Replacements in a minibinder against a bacterial MEDS domain-containing protein

The chemical problem at this site was to cover a largely nonpolar surface while accommodating the charged side chains and backbone polar groups scattered through it. The target, a bacterial MEDS domain-containing protein, presented isoleucine, leucine, phenylalanine and proline across helices, strands and loops.

Target sequence: MKSSSRGSVGGSSALQHPGSFHFISNQERKNPMNSTKDKAKIPEDDNQPMRFANATLGQHRHVCAFFHGVEEEYRVLLPFVKEGLARGEKAFHIVDPKLRDEHLQRLSSAGVDVPSVEKNGQFELHHWHEVYLRDGHFDRDRMLACMEDVLEQTQRDGFPLARVMGHAEWASGDWPGVDDFLEYECRLNDIIPQYKDAVICLYNLTKCGGNLIIDVMRTHPMILIGGIVQENPFFVPPDEFLRELRERRAPRAKVTA

Starting binder, 63 residues: MRRFRFSASGFKSSEDFVDYLYDFLEFLIRYFRNSGFPLSEEDYRELAELFEEKADFRERFER

Here is the predicted structure of the unmutated complex.
Amino acid sequence: MKSSSRGSVGGSSALQHPGSFHFISNQERKNPMNSTKDKAKIPEDDNQPMRFANATLGQHRHVCAFFHGVEEEYRVLLPFVKEGLARGEKAFHIVDPKLRDEHLQRLSSAGVDVPSVEKNGQFELHHWHEVYLRDGHFDRDRMLACMEDVLEQTQRDGFPLARVMGHAEWASGDWPGVDDFLEYECRLNDIIPQYKDAVICLYNLTKCGGNLIIDVMRTHPMILIGGIVQENPFFVPPDEFLRELRERRAPRAKVTA
Amino acid sequence: MRRFRFSASGFKSSEDFVDYLYDFLEFLIRYFRNSGFPLSEEDYRELAELFEEKADFRERFER
Repeated sequence: MKSSSRGSVGGSSALQHPGSFHFISNQERKNPMNSTKDKAKIPEDDNQPMRFANATLGQHRHVCAFFHGVEEEYRVLLPFVKEGLARGEKAFHIVDPKLRDEHLQRLSSAGVDVPSVEKNGQFELHHWHEVYLRDGHFDRDRMLACMEDVLEQTQRDGFPLARVMGHAEWASGDWPGVDDFLEYECRLNDIIPQYKDAVICLYNLTKCGGNLIIDVMRTHPMILIGGIVQENPFFVPPDEFLRELRERRAPRAKVTA
Repeated sequence: MRRFRFSASGFKSSEDFVDYLYDFLEFLIRYFRNSGFPLSEEDYRELAELFEEKADFRERFER
């Protein structure tokens, strides 16, 4: 009889699991919707497929992307960014200020002519203090308007669409207004479908808290994790999630606000 | 987009849908642990509750 914590053979942990969990091995063992259709296509005839990692982004283009460190991040993102730039699409990036130089270096090393694409307005790079955290605080309505303006301006400037990417780890910090961040992520799902654009919200797990990440998954119809893009099983319809947020935030504190 | 919900409608059976959700949850937990992302007991409980909601397990497992 093998002991419960046996060596390589016994997997006593597998025998002692309380539930019927199945391990995902080699990534997407059982992703029948996305893996059997490993090509979630954009439904319009004139659009080329928007490839992202193993998949093609289609109707759902609001992605929460999780990674451990910058090597994993750029391995997955550089082909996505390069494809967009090569197609004449706009790249709009909101980065952690500490990563600005590395971000530009990785683009350059991958063959992006950064000075050229910046000069012609095809590539914009902003720090999260310049966009999410203007004036030192997060304002949900301001940020939603900003995102809509980016998507609108992309079309006015003559680009077919933008690939928007934003580092969002700041939302684990104690910024004024940060409690409204999840509502912002959720309400983006009312905006993005009106456009062909993609919005990739980037989360470096070494910098985030568990409460934030679990809720973030519930606000994005697509997920990138472990280098795999797929429809996100934890996504909650926005009106249901907003109702839940309102219930959590019922005031218990004094009325001085 | 407000009405979109990940559901069983794209799967061959309810069992395939549930298996996919279990596999995905196990993958998430392993990935979080391997990345050094600390999950509290409350975080694990919350993931389990989300799984139950998505799998329609409430008819079978709700107390």

In the starting model, the binder's first helix lay against the target's I223, I225 and P233, its second helix met the target's I214, R218 and F234, and loops added further contacts. Each trial altered the baseline, meaning the best design up to that point. All structures and effects described here were model predictions, and none was tested by experiment.

Trial 1. The G to M variant at position 36, modelled in complex with the target, was seemingly a weaker binder. G36, in the loop after the binder's first helix, had made no persistent target contact, and the variant could not be placed reliably. Glycine tolerates backbone angles that other residues resist, so it may have been needed for the turn. The baseline was unchanged.

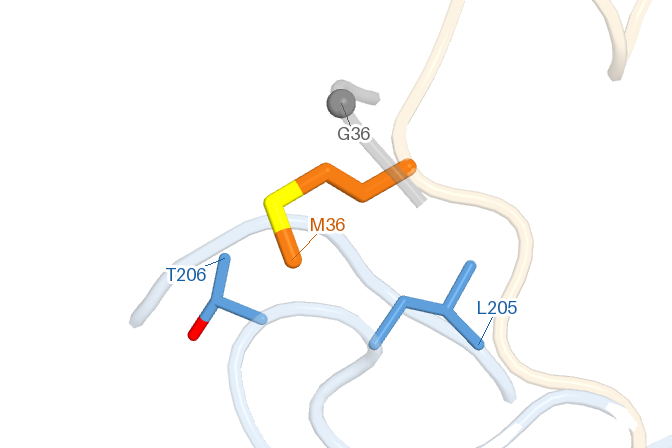
G to M at position 36, overlaid on the earlier pose near target L205 and T206, with the old side chain gray, the new one orange and target residues blue. Throughout, dashed lines are the polar contacts of just the one model drawn; the description keeps to bonds found in a majority of the models.

Trial 2. With F to Y at position 27 in place, the binder was predicted to roughly match the baseline. In the first helix, F27 had rested against the target's I225. Tyrosine kept that contact and added a hydrogen bond to the I225 backbone, but the pose moved and binder L28 lost the target's F234. Gain and loss may have cancelled, and the replacement was not kept.

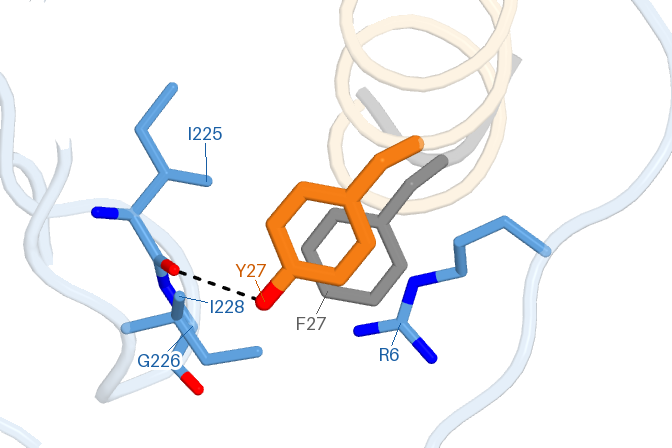
F to Y at position 27, with target I225, G226 and I228.

Trial 3. Taken together, K to R at position 12 and F to H at position 27 appeared to favor binding in the model. Loop position 12 had no lasting target contact with either residue. H27 retained the packing on target I225, hydrogen-bonded to its backbone and also reached I228. As the pose adjusted, binder Y20 gained target E231 and binder L28 lost F234. Tyrosine had made a similar bond without benefit, so the smaller ring may have fitted better, although R12 could also have contributed. Both replacements entered the baseline.

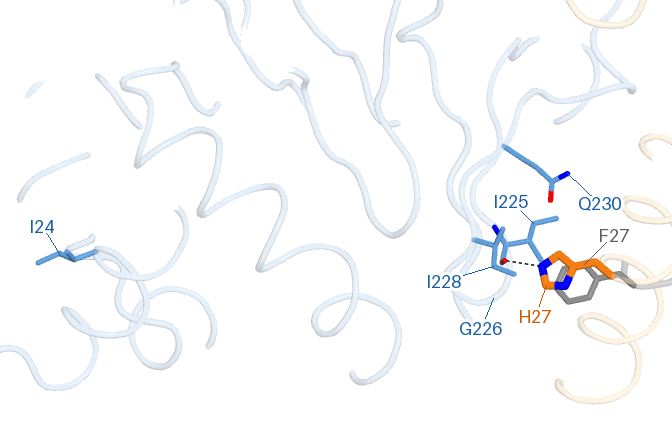
F to H at position 27, with target I225, G226, I228 and Q230.

Trial 4. The F to K variant at position 24 was predicted to be a much weaker binder. F24, on the first helix, had lain against the target's I223, Q230 and P233, and with lysine no dependable pose emerged. Exchanging a broad ring for a flexible, charged chain probably cost packing and pushed a charge into a sheltered spot. The baseline stood.

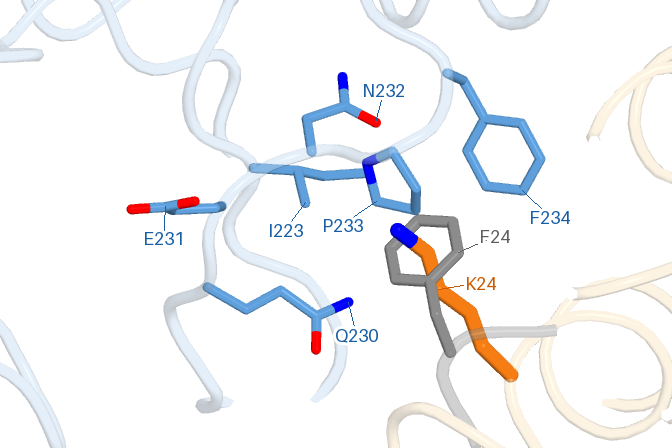
F to K at position 24, with target I223, Q230, P233 and F234.

Trial 5. With F to I at position 6, the modelled binder performed about as well as the baseline. F6, in the N-terminal loop, had touched target P233, whereas isoleucine met E231 and N232. In the shifted pose, binder Y20 lost target E231, and binder E53 approached the like-charged target E240. The loop seemed able to trade one nonpolar contact for another. The replacement was not adopted.

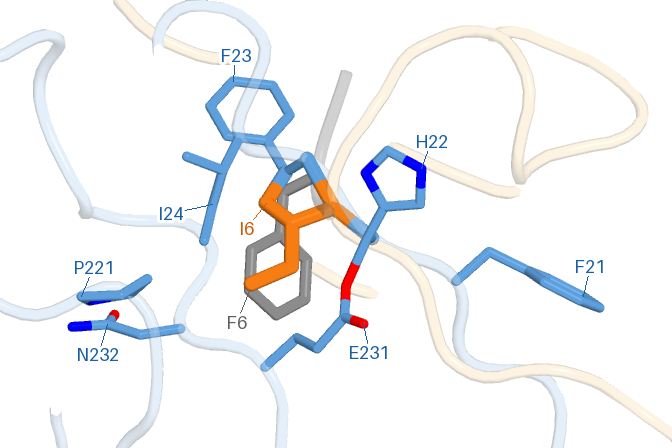
F to I at position 6, with target P221, E231 and N232.

Trial 6. Taken on its own, D to Q at position 43 was predicted to favor binding. D43, in the second helix, had contacted the target's G210 and I214. Glutamine kept both and added a hydrogen bond to N211, while the pose shifted and binder Y20 lost target E231. A longer, neutral amide plausibly reached its polar partner more easily and cost less to place beside isoleucine than a carboxylate did. Q43 joined the baseline.

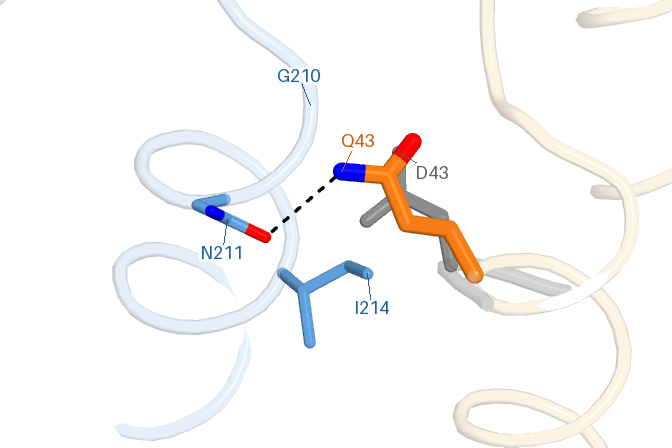
D to Q at position 43, with target G210, N211 and I214.

Trial 7. The variant with S to I at position 35 and L to S at position 47 was, by prediction, a far weaker binder. S35, ending the first helix, had sat against target H68 and made a backbone hydrogen bond with it. L47, in the second helix, had touched target F234. The variant had no trustworthy pose. Isoleucine may have crowded the helix end, or serine may have left a nonpolar gap, and the trial could not separate the two. Both were dropped.

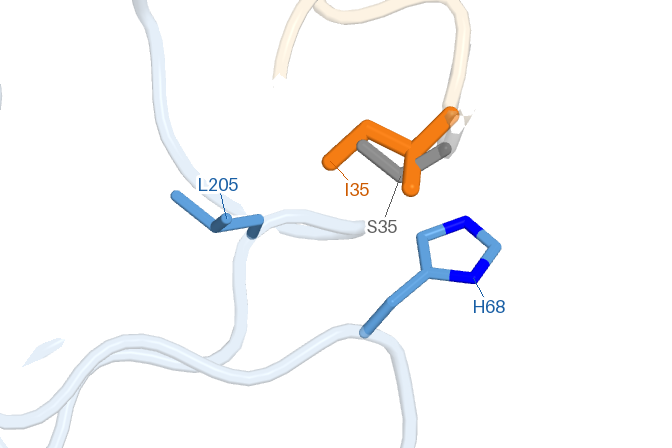
S to I at position 35, with target H68 and L205.

Trial 8. With F to Y at position 4 and E to I at position 46, the binder was predicted to outbind the baseline. F4, in the N-terminal loop, had lacked a stable contact in that baseline. Y4 lay against the target's H60, P221 and F235 and hydrogen-bonded to E231. Position 46, in the second helix, only grazed target I214 before and after. In the new pose, binder R5 met target P237 and formed a salt bridge with E240, and binder H27 regained target I228. The hydroxyl may have anchored the loop, but removing an acid near target D215 may also have helped. Both replacements were carried forward.

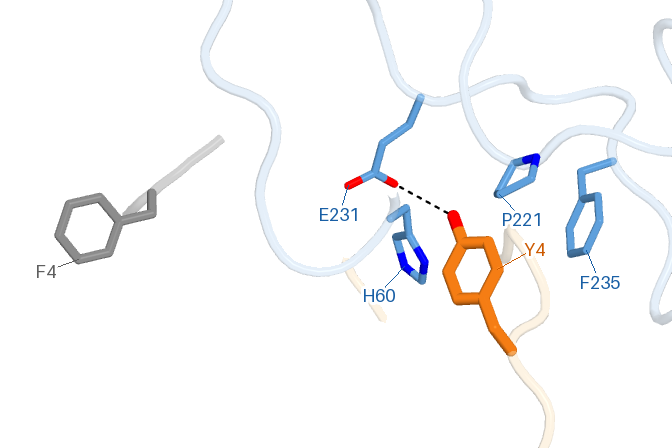
F to Y at position 4, with target H60, P221, E231 and F235.

Trial 9. By itself, S to I at position 7 appeared binding-neutral in the model. S7 had no regular partner, while isoleucine reached from the loop to target F235. The pose moved, bringing binder L21 and L25 onto target F234 but parting binder Y4 from target H60, P221 and E231. New nonpolar contacts apparently just offset those lost, and the baseline stayed.

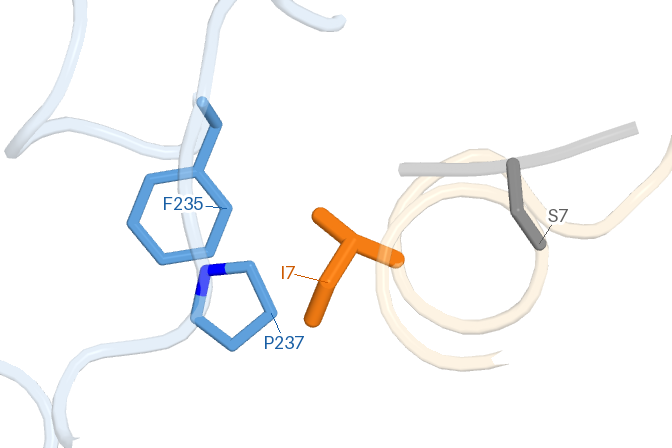
S to I at position 7, with target F235 and P237.

Trial 10. The L to R variant at position 50, modelled with the target, was seemingly a much weaker binder. L50, in the second helix, had packed against the target's R218 and F234, and the variant yielded no reliable pose. Arginine probably disrupted that packing and set one positive charge beside another. It was discarded.

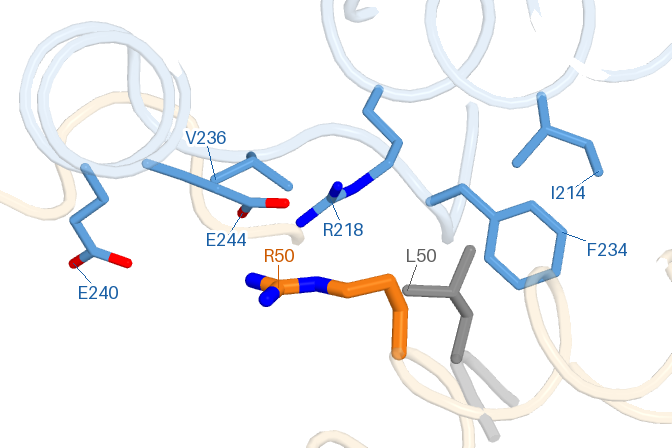
L to R at position 50, overlaid on the earlier pose near target I214, R218 and F234.

Trial 11. With F to H at position 6 and H to A at position 27, the binder was expected to underperform the baseline. F6 had touched target E231 and P233, and H27 had packed against target I225 and I228 and bonded to the I225 backbone. Neither new residue held a contact. Binder L25 and F51 gained target F234 in the altered pose, but binder Y4 lost target P221 and E231, and binder R5 lost P237. Either replacement could have caused the decline, and neither was kept.

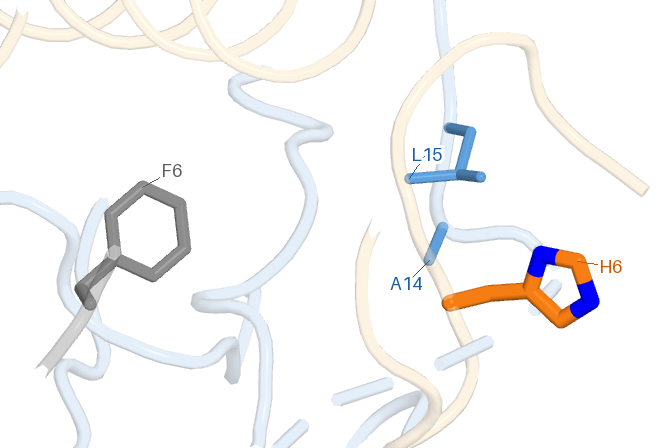
F to H at position 6, with target A14 and L15.

Trial 12. As a pair, L to F at position 21 and Y to A at position 31 were predicted to disfavor binding strongly. Both sat in the first helix, where L21 had touched target P233. Y31 had packed against the target's E72, L205, I225 and G226, with hydrogen bonds to E72 and the H68 backbone. No convincing pose remained. Losing so well-connected a tyrosine was a plausible cause, though added bulk at position 21 could also have hurt. The baseline was retained.

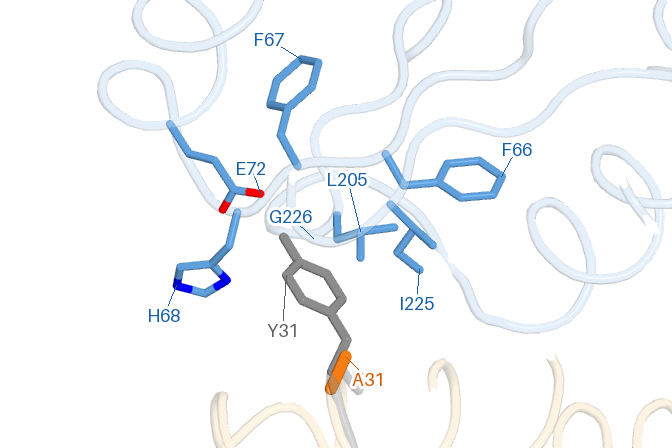
Y to A at position 31, overlaid on the earlier pose near target H68, E72, L205 and I225.

Trial 13. The L to W variant at position 21 was computed to be a far weaker binder. Tryptophan kept leucine's contact with target P233 and added F234, which binder L28 also gained. The pose shifted, and binder Y4 lost target H60, P221 and E231. Those same losses had been tolerated in trial 9, so the contacts did not explain the size of the drop. The large ring may have strained the fit. L21 was kept.

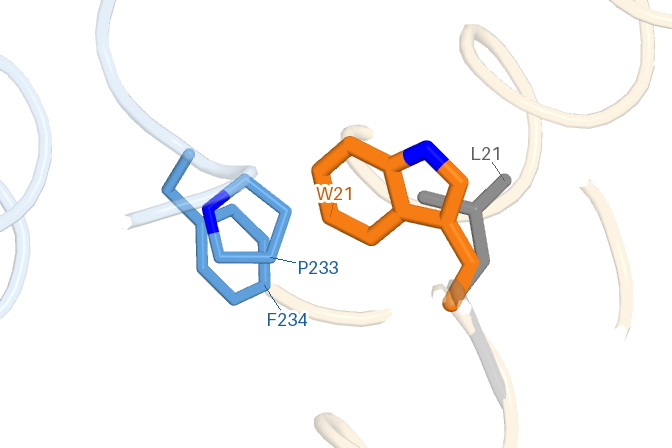
L to W at position 21, with target P233 and F234.

Trial 14. With H to T at position 27 and F to N at position 37, the binder was predicted to fall far below the baseline. H27 had engaged target I225 and I228, while F37, in the loop between the helices, had covered target L205, G209, G210 and I213. The variant could not be positioned with confidence. Threonine may have been too short to reach the I225 backbone, and asparagine was probably a poor cover for a nonpolar patch. Their effects were not separable, and both were dropped.

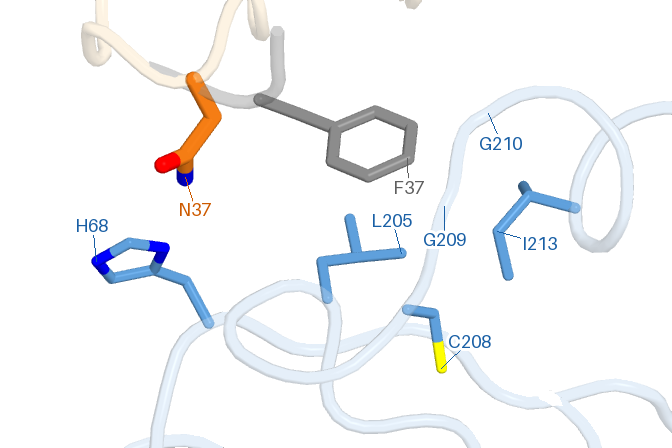
F to N at position 37, overlaid on the earlier pose near target L205, G209, G210 and I213.

Trial 15. In combination, Y to R at position 31 and Q to L at position 43 appeared to disfavor binding sharply in the model. Y31 had hydrogen-bonded to target H68 and E72, and Q43 to target N211. The variant gave no credible pose. Arginine could in principle pair with E72 but would hardly reproduce the ring's packing, and leucine's side chain could not bond to N211. Either might have been responsible, and the baseline stood.

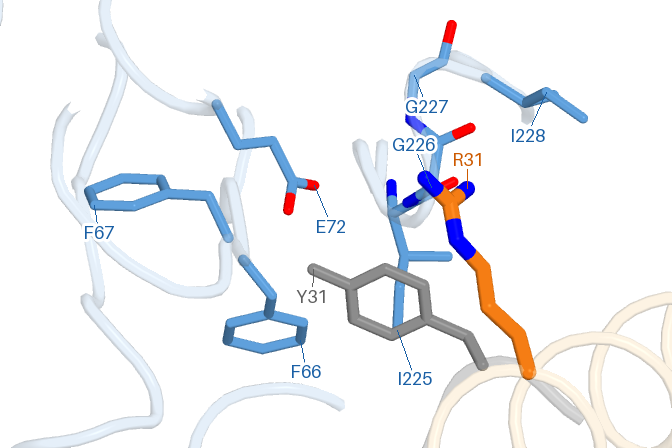
Y to R at position 31, overlaid on the earlier pose near target F66, E72 and I225.

Trial 16. The L to Y variant at position 25, modelled in the complex, was seemingly a stronger binder. This first-helix position only brushed target F234 with either residue. Binder L28 gained contact with F234, while binder L47 lost it. The contacts offered no clear explanation, though tyrosine may have adjusted the packing between the binder's helices. Y25 was carried forward.

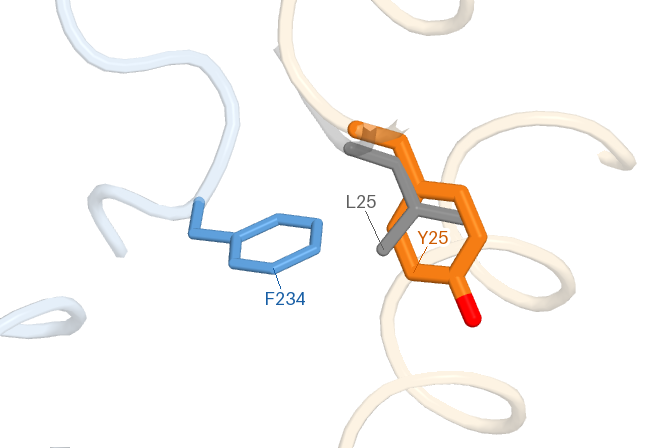
L to Y at position 25, with target F234.

The design from trial 16 was the best overall and was predicted to bind far better than the start, with a confidently modelled interface. It carried F to Y at position 4, K to R at 12, L to Y at 25, F to H at 27, D to Q at 43 and E to I at 46.

Final binder: MRRYRFSASGFRSSEDFVDYLYDFYEHLIRYFRNSGFPLSEEQYRILAELFEEKADFRERFER

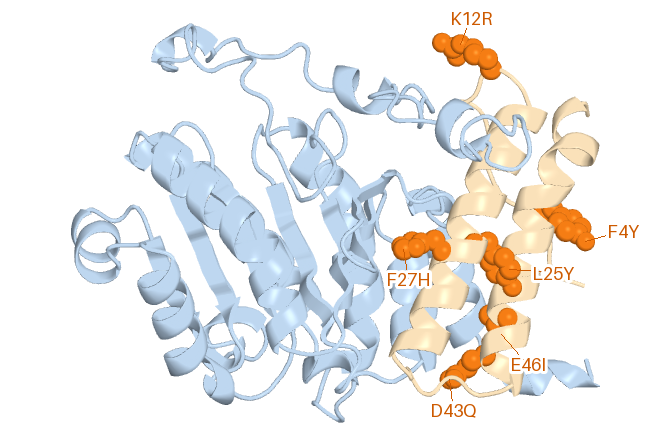
The final complex, with the target pale blue, the binder pale orange and side chains that differ from the start shown as orange spheres.

The predictions favored a nonpolar face with a few well-placed hydrogen bonds. On the binder's first helix, that meant an aromatic ring at 24 over target I223 and P233, modest leucines at 21 and 28, and tyrosine at 31 to combine packing with bonds to target H68 and E72. Binder F32 and F37 covered the area around target L205, and L47, L50 and F51 lay along target I214, R218 and F234. Support for 31, 37 and 47 came from contacts and paired replacements only, and 28, 32 and 51 were never varied.

Around this face, the models favored a neutral amide at binder position 43 facing target N211 and, less certainly, histidine at 27 against the target's I225 backbone. Binder Y20 and K54 bonded to the backbones of target E231 and F235, respectively. Tyrosine was preferred at 25 for unclear reasons, and the contacts of binder Y4 were absent from the final confident interface. The predictions argued against positive charge at binder positions 24 and 50, tryptophan at 21, and methionine in place of the loop glycine at 36.